The target is a DUF1934 domain-containing protein from Eubacteriales.

Target sequence: MTKDVIISLTGFQFMQEDGEPEPVAVVTGGQYYFKNGTHYLIYDELVEGFSGSTHNIIKFRPDRLQVHKKGLINVEMIFEEGKKTSASYMTPLGVIDMGLAATGFSLEEEENRIQFHVEYSLSVDQAYSADCRIDLEIRSKEEGNFRLDEGIEKKTEE

Starting minibinder: SMTIFELIDFYAPKFKEGIKNVNFNIFLAIIKDILIFMGPDDDDDEKVTDEEIEERVKELYEKYKQ

Predicted structure:
């Protein structure tokens, strides 16, 4: 895995119309590190019309996922099998209180591709409960395998 | 399980007062992040496009921004 990577983070999948899935996803460039059995991802999310960003640090290993967001969105979500955790998802719009109970993890590593999956039970403000899934894919940012360009999932004016 | 539009309709009213202080792009970005981490599994979420999500979020934004 190269240090410069393309990150695809999805929790929701749509039926494609043109032969590719169009999930609700973050598809962005970022930095990858591996140290002491833990995978690290660092990336920023920019929003048009907002002068700042959301800085993301994702840490994962075969039995744990941690998502730390700071900026427009402020939250720390911890997914550990066999534990219930809580998170306050803070935004300028308001705060959502989350309960998280991870139920399964899957990690597949290749030289230039990592796939990581988490299944969990979610509770929100005692008014909503769901079984959820996060899919994380990381690819080396080399010309031979994958390129982040404006045409991948933006569907803007190519 | 809820559809993605039911989820959007569930979350958007919770932000009714805060939406007056943000632009559409900020509101859309937050809703999309919520759908990633707080949406149900993908078993029931066929046939919804990114454009359809943006359109629904825009309707709610215009409704509450007043």
């Amino acid at each position: 895995m190269t240090k410069d990577v393309i990150i695809s983070l999805t929790g929701f999948q749509f039926m494609q119309e043109d032969g590719e899935p169009e999930p609700v996803a973050v598809v962005t460039g970022g930095q990858y590190y591996f140290k002491n059995g833990t995978h690290y991802l660092i990336y920023d999310e920019l929003v048009e019309g907002f002068s700042g960003s959301t800085h993301n640090i994702i840490k994962f290993r075969p039995d744990r996922l941690q998502v730390h967001k700071k900026g427009l969105i402020n939250v720390e979500m911890i997914f550990e099998e066999g534990k219930k955790t809580s998170a306050s998802y803070m935004t300028p719009l308001g705060v959502i209180d989350m309960g998280l109970a991870a139920t399964g993890f899957s990690l597949e590593e290749e030289e230039n591709r990592i796939q990581f999956h988490v299944e969990y039970s979610l509770s929100v403000d005692q008014a909503y409960s769901a079984d959820c899934r996060i899919d994380l894919e990381i690819r080396s940012k080399e010309e031979g395998n994958f390129r982040l360009d404006e045409g991948i999932e933006k569907k803007t004016e190519e | 399980s809820m559809t993605i539009f039911e989820l959007i309709d569930f979350y958007a009213p919770k932000f009714k007062e805060g939406i007056k202080n943000v632009n559409f792009n900020i509101f859309l970005a937050i809703i999309k992040d919520i759908l990633i981490f707080m949406g149900p599994d993908d078993d029931d979420d066929e046939k919804v496009t990114d454009e359809e999500i943006e359109e629904r979020v825009k309707e709610l934004y215009e409704k509450y921004k007043q």

Every structure and outcome here comes from a prediction, and none is an experimental measurement.

## Variant 1: F27R and F37Y

With F27R and F37Y, both in the binder's second helix, the design scores below the start. F37 sits among the target's L9, V67, K69, M77 and I134 and makes a backbone hydrogen bond to target Y120. Tyrosine keeps all of this except the L9 contact, while R27 lies against target L93 as F27 did. Each substitution brings a polar group to a mostly nonpolar surface, so either could be the cost. The start remains the running best.

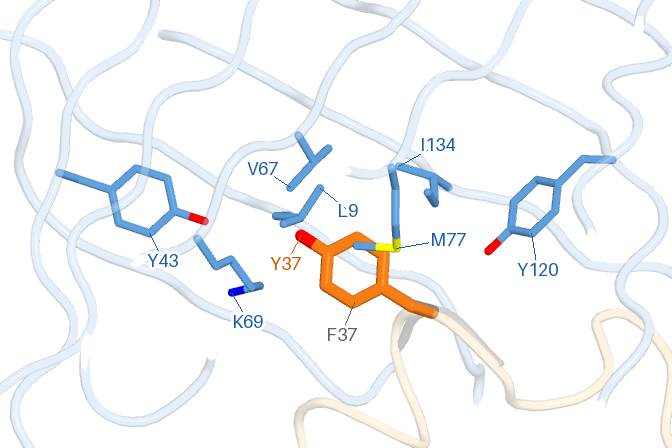
F37Y, with the old side chain in gray, the new one in orange and target residues, including L9, V67, M77 and I134, in blue. These views use one predicted model apiece and draw its polar contacts as dashes; the discussion ignores those that don't recur across predictions.

## Variant 2: I19F and I30D

I19F and I30D send computed binding sharply down, and the model cannot place the binder with confidence. In the running best, I19 is a loop residue that only grazes target L93, whereas I30, in helix 2, rests on the target's I73, T91 and L93. Burying a carboxylate there would be expensive, which makes I30D the likelier cause, though the pair is not separated. Both are dropped.

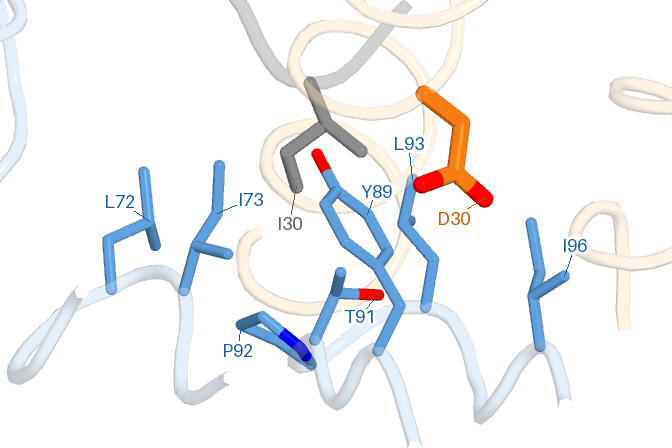
I30D, with the variant laid onto the earlier design's pose, near target I73, T91 and L93.

## Variant 3: K47R and D50N

The combination of K47R and D50N comes out ahead in the prediction. In the loop before helix 3, K47 packs against target M15, while arginine only brushes the target's M15 and E17. In helix 3, D50 has a glancing contact with target E22, and N50 settles against target F14 instead. This stretch of the target is rich in acids, so removing a negative charge may help, but neither substitution can be credited alone. Both enter the running best.

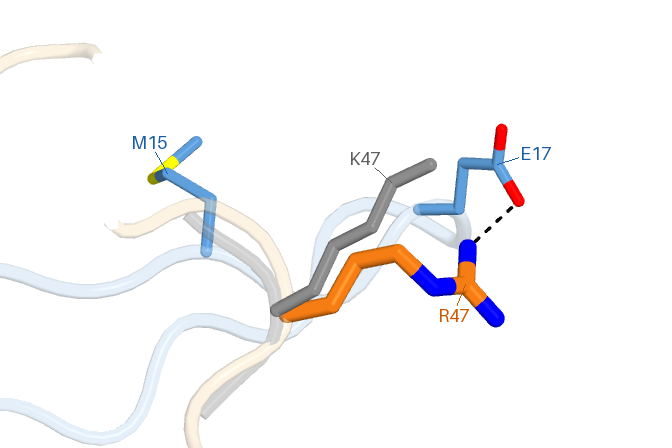
K47R beside target M15 and E17.

## Variant 4: D33Q

On its own, D33Q is computed to be unfavorable. D33, in helix 2, forms a salt bridge with target K69 and a hydrogen bond with target Y89, although it also lies near the like-charged target E45. Glutamine hydrogen bonds to both E45 and K69 and still touches target I73, but it gives up the salt bridge and the Y89 bond. The binder's I30 also slips off I73. What aspartate provides apparently outweighs the repulsion, and D33 stays.

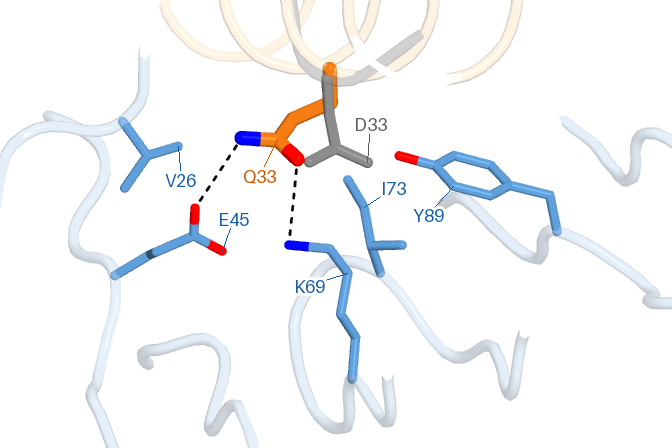
D33Q with target E45, K69, I73 and Y89.

## Variant 5: D41E and N50F

D41E plus N50F leaves computed binding about level. The loop residue D41 makes a backbone-to-backbone hydrogen bond with target D131 and leans on the target's C132 and R133. Glutamate retains these, while coming near the negative charge of target E119. F50 touches target F14 just as N50 does, so the aromatic ring finds no new partner. The running best is unchanged.

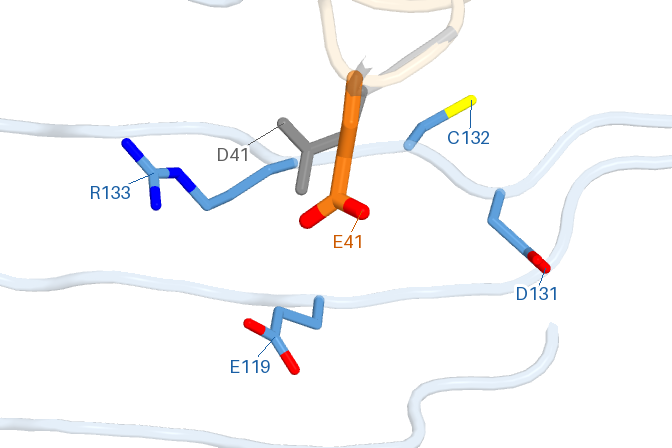
D41E near target E119, D131, C132 and R133.

## Variant 6: G18K

The modelled interface improves with G18K. Glycine, in the loop after helix 1, hardly reaches the target's P92 and L93, but lysine packs against L93. Its long aliphatic stem can cover a leucine while the charged tip stays in water, which may explain the gain. Farther away, the binder's R47 and T49 pick up target Q16 and E22, respectively, and N50 leaves target F14. K18 is carried forward.

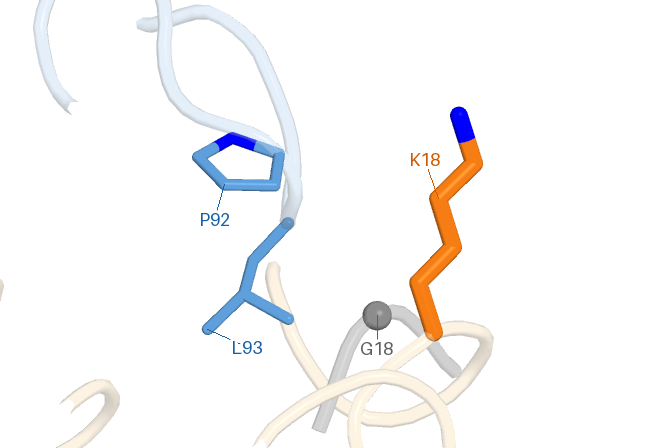
G18K next to target P92 and L93.

## Variant 7: I30V and L35V

Shortening helix 2 side chains with I30V and L35V puts the design behind in the prediction. V30 still meets the target's T91 and L93. V35 touches target V24, but the backbone hydrogen bond from L35 to target Q13 is gone. Helix 1 also loosens, with the binder's I4, F10 and F15 losing target F14, Y128 and G94, respectively. Smaller side chains may support the packing less well, and valine is a poorer helix former. Neither is kept.

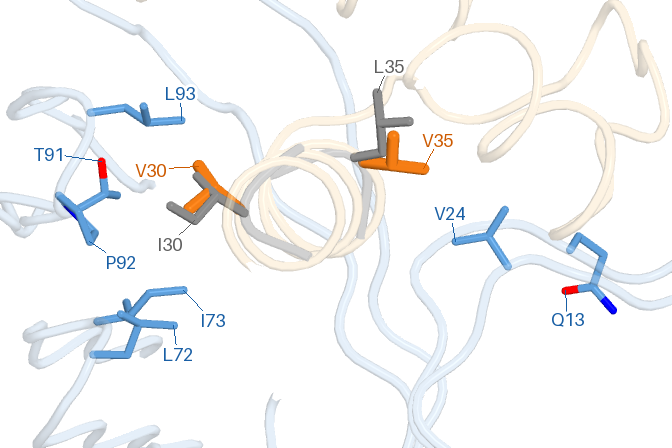
I30V and L35V, with target Q13, V24, T91 and L93.

## Variant 8: I36Q and I53L

A variant carrying I36Q and I53L scores below the running best. I36, in helix 2, covers the target's V24 and A25. Glutamine trades these for packing on target L9 and a hydrogen bond to its backbone, and the binder's K32 loses V24 too. In helix 3, I53 scarcely meets V24, while L53 reaches target F14. The new hydrogen bond may not repay the lost nonpolar cover, although I53L could contribute. Both isoleucines stay.

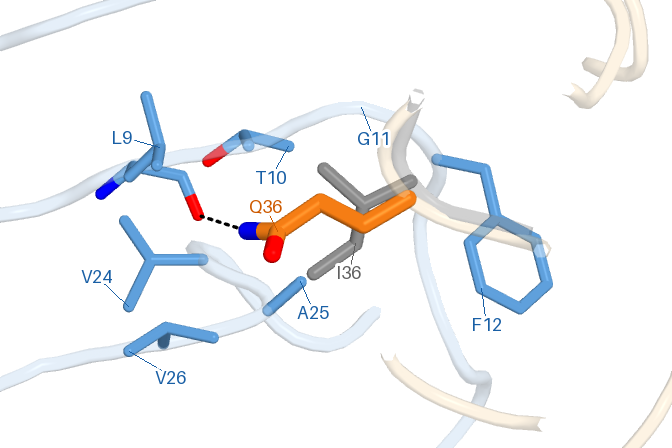
I36Q among target L9, V24 and A25.

## Variant 9: P40L and R47L

Computed binding goes down with the loop substitutions P40L and R47L. P40 skims the target's Q13, Y128 and A130 to C132, and leucine makes equally light contact with target G11, F12 and D131. L47 gives up arginine's packing on target Q16 and only grazes target M15. The binder's M38 also loses its backbone hydrogen bond to Y128. Proline may be shaping the end of helix 2, or the positive charge at 47 may matter. The pair is discarded.

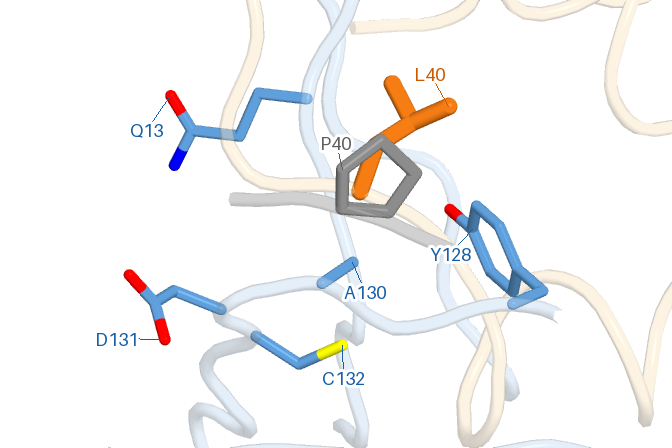
P40L near target Q13, Y128, D131 and C132.

## Variant 10: D43P and D44G

D43P together with D44G is computed to be favorable. Neither aspartate, in the acidic loop after helix 2, has a lasting target contact. P43 now lies against target F12, while G44 remains free. The binder's I4, N25 and R47 lose contacts with target F14, E48 and Q16, respectively. The gain could come from the proline packing, a changed loop shape or less negative charge near an acidic target. This becomes the running best.

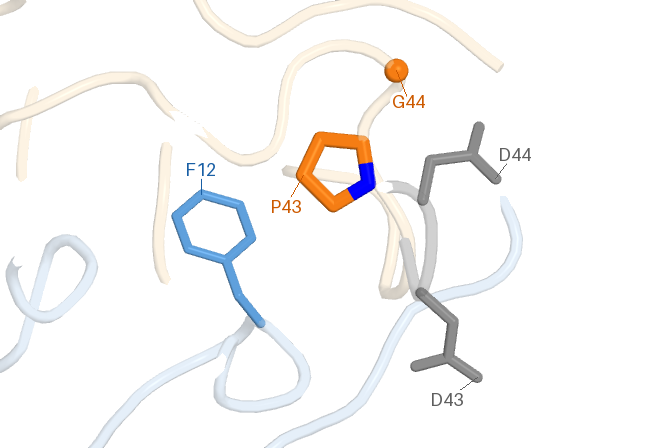
D43P and D44G near target F12, with the old binder laid onto the new pose.

## Variant 11: I4L and F15Q

The modelled interface deteriorates when I4L and F15Q go into helix 1. L4 keeps isoleucine's contact with target F12 and adds target F14. F15 spreads across the target's L93, G94 and I96, whereas glutamine barely reaches L93. Losing that broad nonpolar contact is the more plausible explanation, and small gains elsewhere do not make up the difference. Neither substitution is retained.

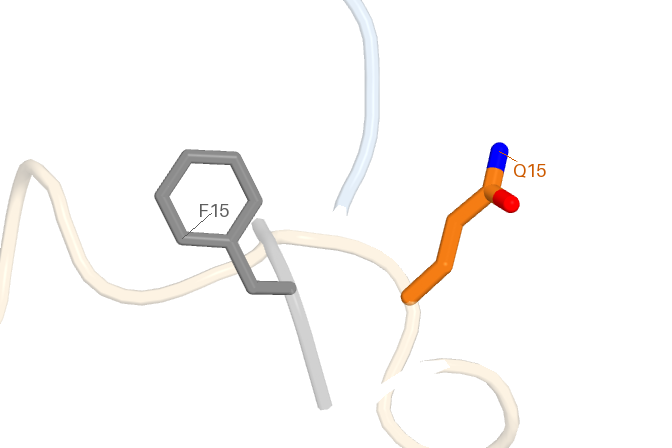
F15Q, with the old binder laid onto the new pose and no target residue close enough to be drawn.

## Variant 12: I31M and D41Y

With I31M and D41Y, the design scores about the same as the running best. Position 31, in helix 2, has no stable target contact as either residue. Y41 keeps the backbone hydrogen bond to target D131 and the packing on the target's C132 and R133, though it loses a backbone bond to target Q13. As with glutamate, the D131 bond survives, suggesting that the main chain matters more here than the side chain. The running best stands.

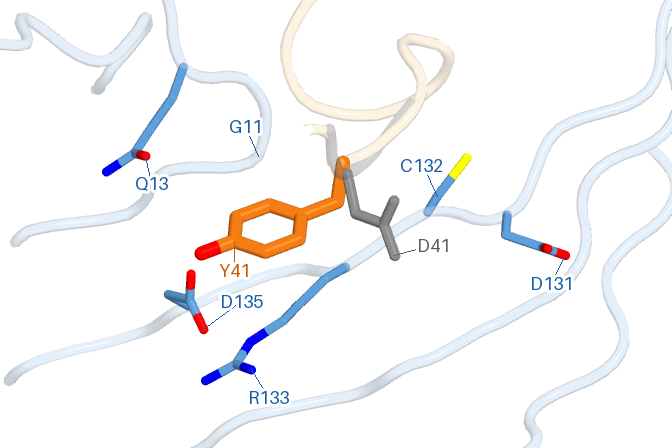
D41Y with target Q13, D131, C132 and R133.

## Variant 13: F15I and F27I

F15I and F27I leave the design far behind in the prediction. I15 holds on to target L93 but no longer covers the target's G94 and I96, and I27 makes only faint contact with L93, where F27 packed. Isoleucine is still hydrophobic, so the reach and flat shape of the rings seem to count. How the loss divides between the positions is unknown, and both phenylalanines stay.

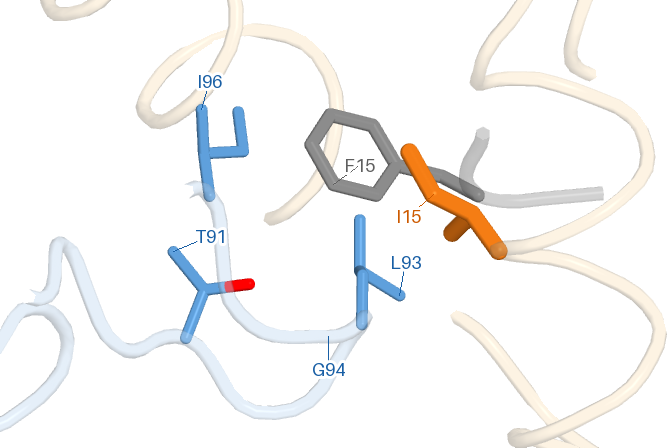
F15I near target L93, G94 and I96.

## Variant 14: F10Y and I53Y

Introducing F10Y and I53Y lowers computed binding. Y10, in helix 1, packs against target Y128 as F10 does, and Y53 reaches target F14, where isoleucine only brushed target V24. The binder's F15 loses target G94, but the contacts offer no clear explanation. As in variant 8, reaching F14 from position 53 does not guarantee a gain. Both substitutions are set aside.

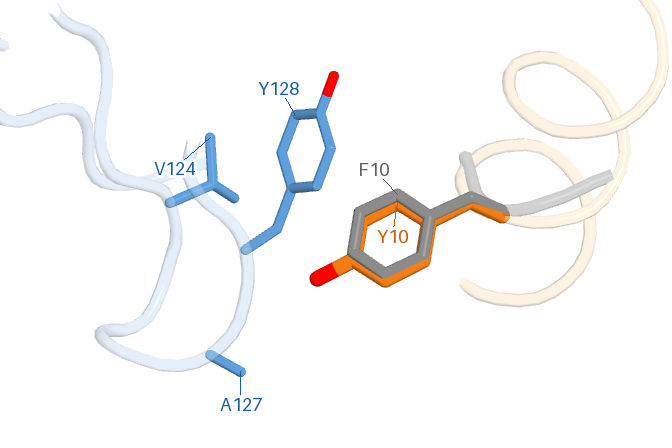
F10Y beside target V124, A127 and Y128.

## Variant 15: I26V and F37M

The prediction is essentially unchanged by I26V and F37M. V26, in helix 2, keeps isoleucine's contacts with the target's F50 and L72. M37 retains target V67, K69 and M77 and the backbone bond to target Y120, but loses target L9 and I134, and the binder's I36 picks up L9. A flexible nonpolar side chain seems acceptable in this pocket. This also suggests that the lost L9 contact alone does not explain variant 1. The running best keeps I26 and F37.

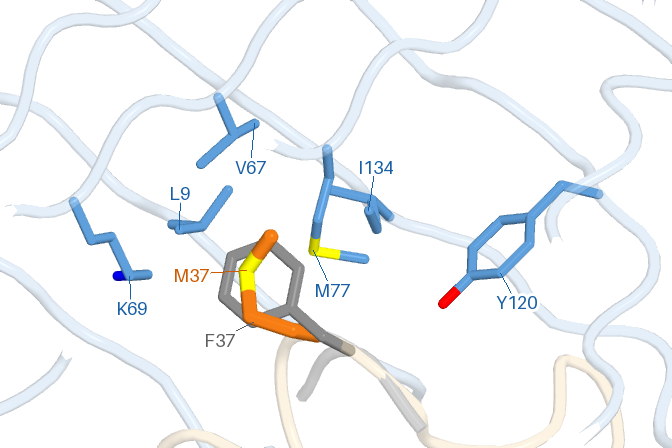
F37M among target L9, V67, K69, M77 and I134.

## Variant 16: K14H and G39I

K14H with G39I is computed to be unfavorable. In helix 1, the salt bridge from K14 to target D125 becomes a hydrogen bond from the mostly neutral histidine. G39, just past helix 2, lightly touches the target's G11, D131 and C132, while isoleucine packs on target F12. The lost charge pair could be responsible, as could a branched residue in a turn that suits glycine. Neither is adopted.

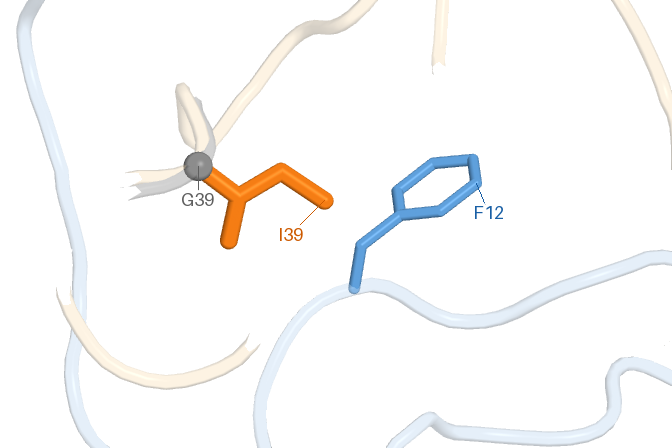
G39I beside target F12.

## The final design

The overall best is variant 10, which carries G18K, D43P, D44G, K47R and D50N. It scores far above the start, and its interface is predicted with confidence. In this model, R47 forms a salt bridge with target D18 and packs against target E20.

Final sequence: SMTIFELIDFYAPKFKEKIKNVNFNIFLAIIKDILIFMGPDDPGDERVTNEEIEERVKELYEKYKQ

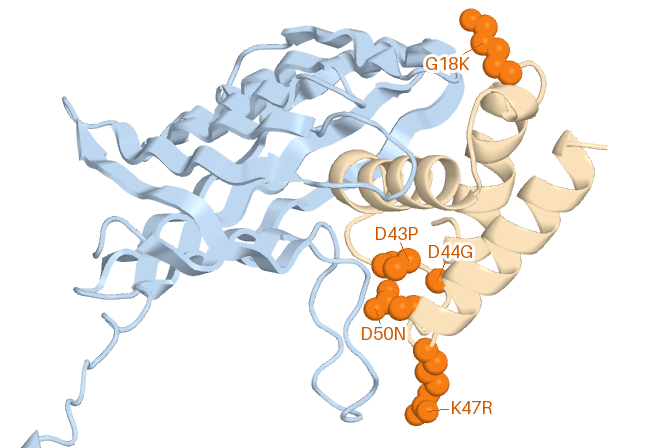
The final complex, with the target in pale blue, the binder in pale orange and side chains that differ from the start as orange spheres.

## What this target wants

The predictions favor a nonpolar face on helix 2: I30 against the target's I73, T91 and L93, I36 over target V24 and A25, and M38 against target Y89, I96, M98 and L122. Position 37 suits phenylalanine, or apparently methionine, in the pocket around target V67 and M77. Around target L93, the preference is for aromatic rings at binder positions 15 and 27 and a lysine at 18.

Among polar contacts, the predictions favor D33 paired with target K69 and Y89, and probably K14 paired with target D125. Binder position 41 looks tolerant while its backbone bond to target D131 holds. The loop and helix that follow do better with fewer aspartates, with P43 against target F12 and R47 near the target's acids.

The changes to avoid, going by these predictions, are polar or charged groups in the nonpolar patches, smaller side chains around target L93, and the loss of either helical salt bridge. Most of these preferences rest on paired substitutions, so the evidence for individual positions is firmest at 18 and 33.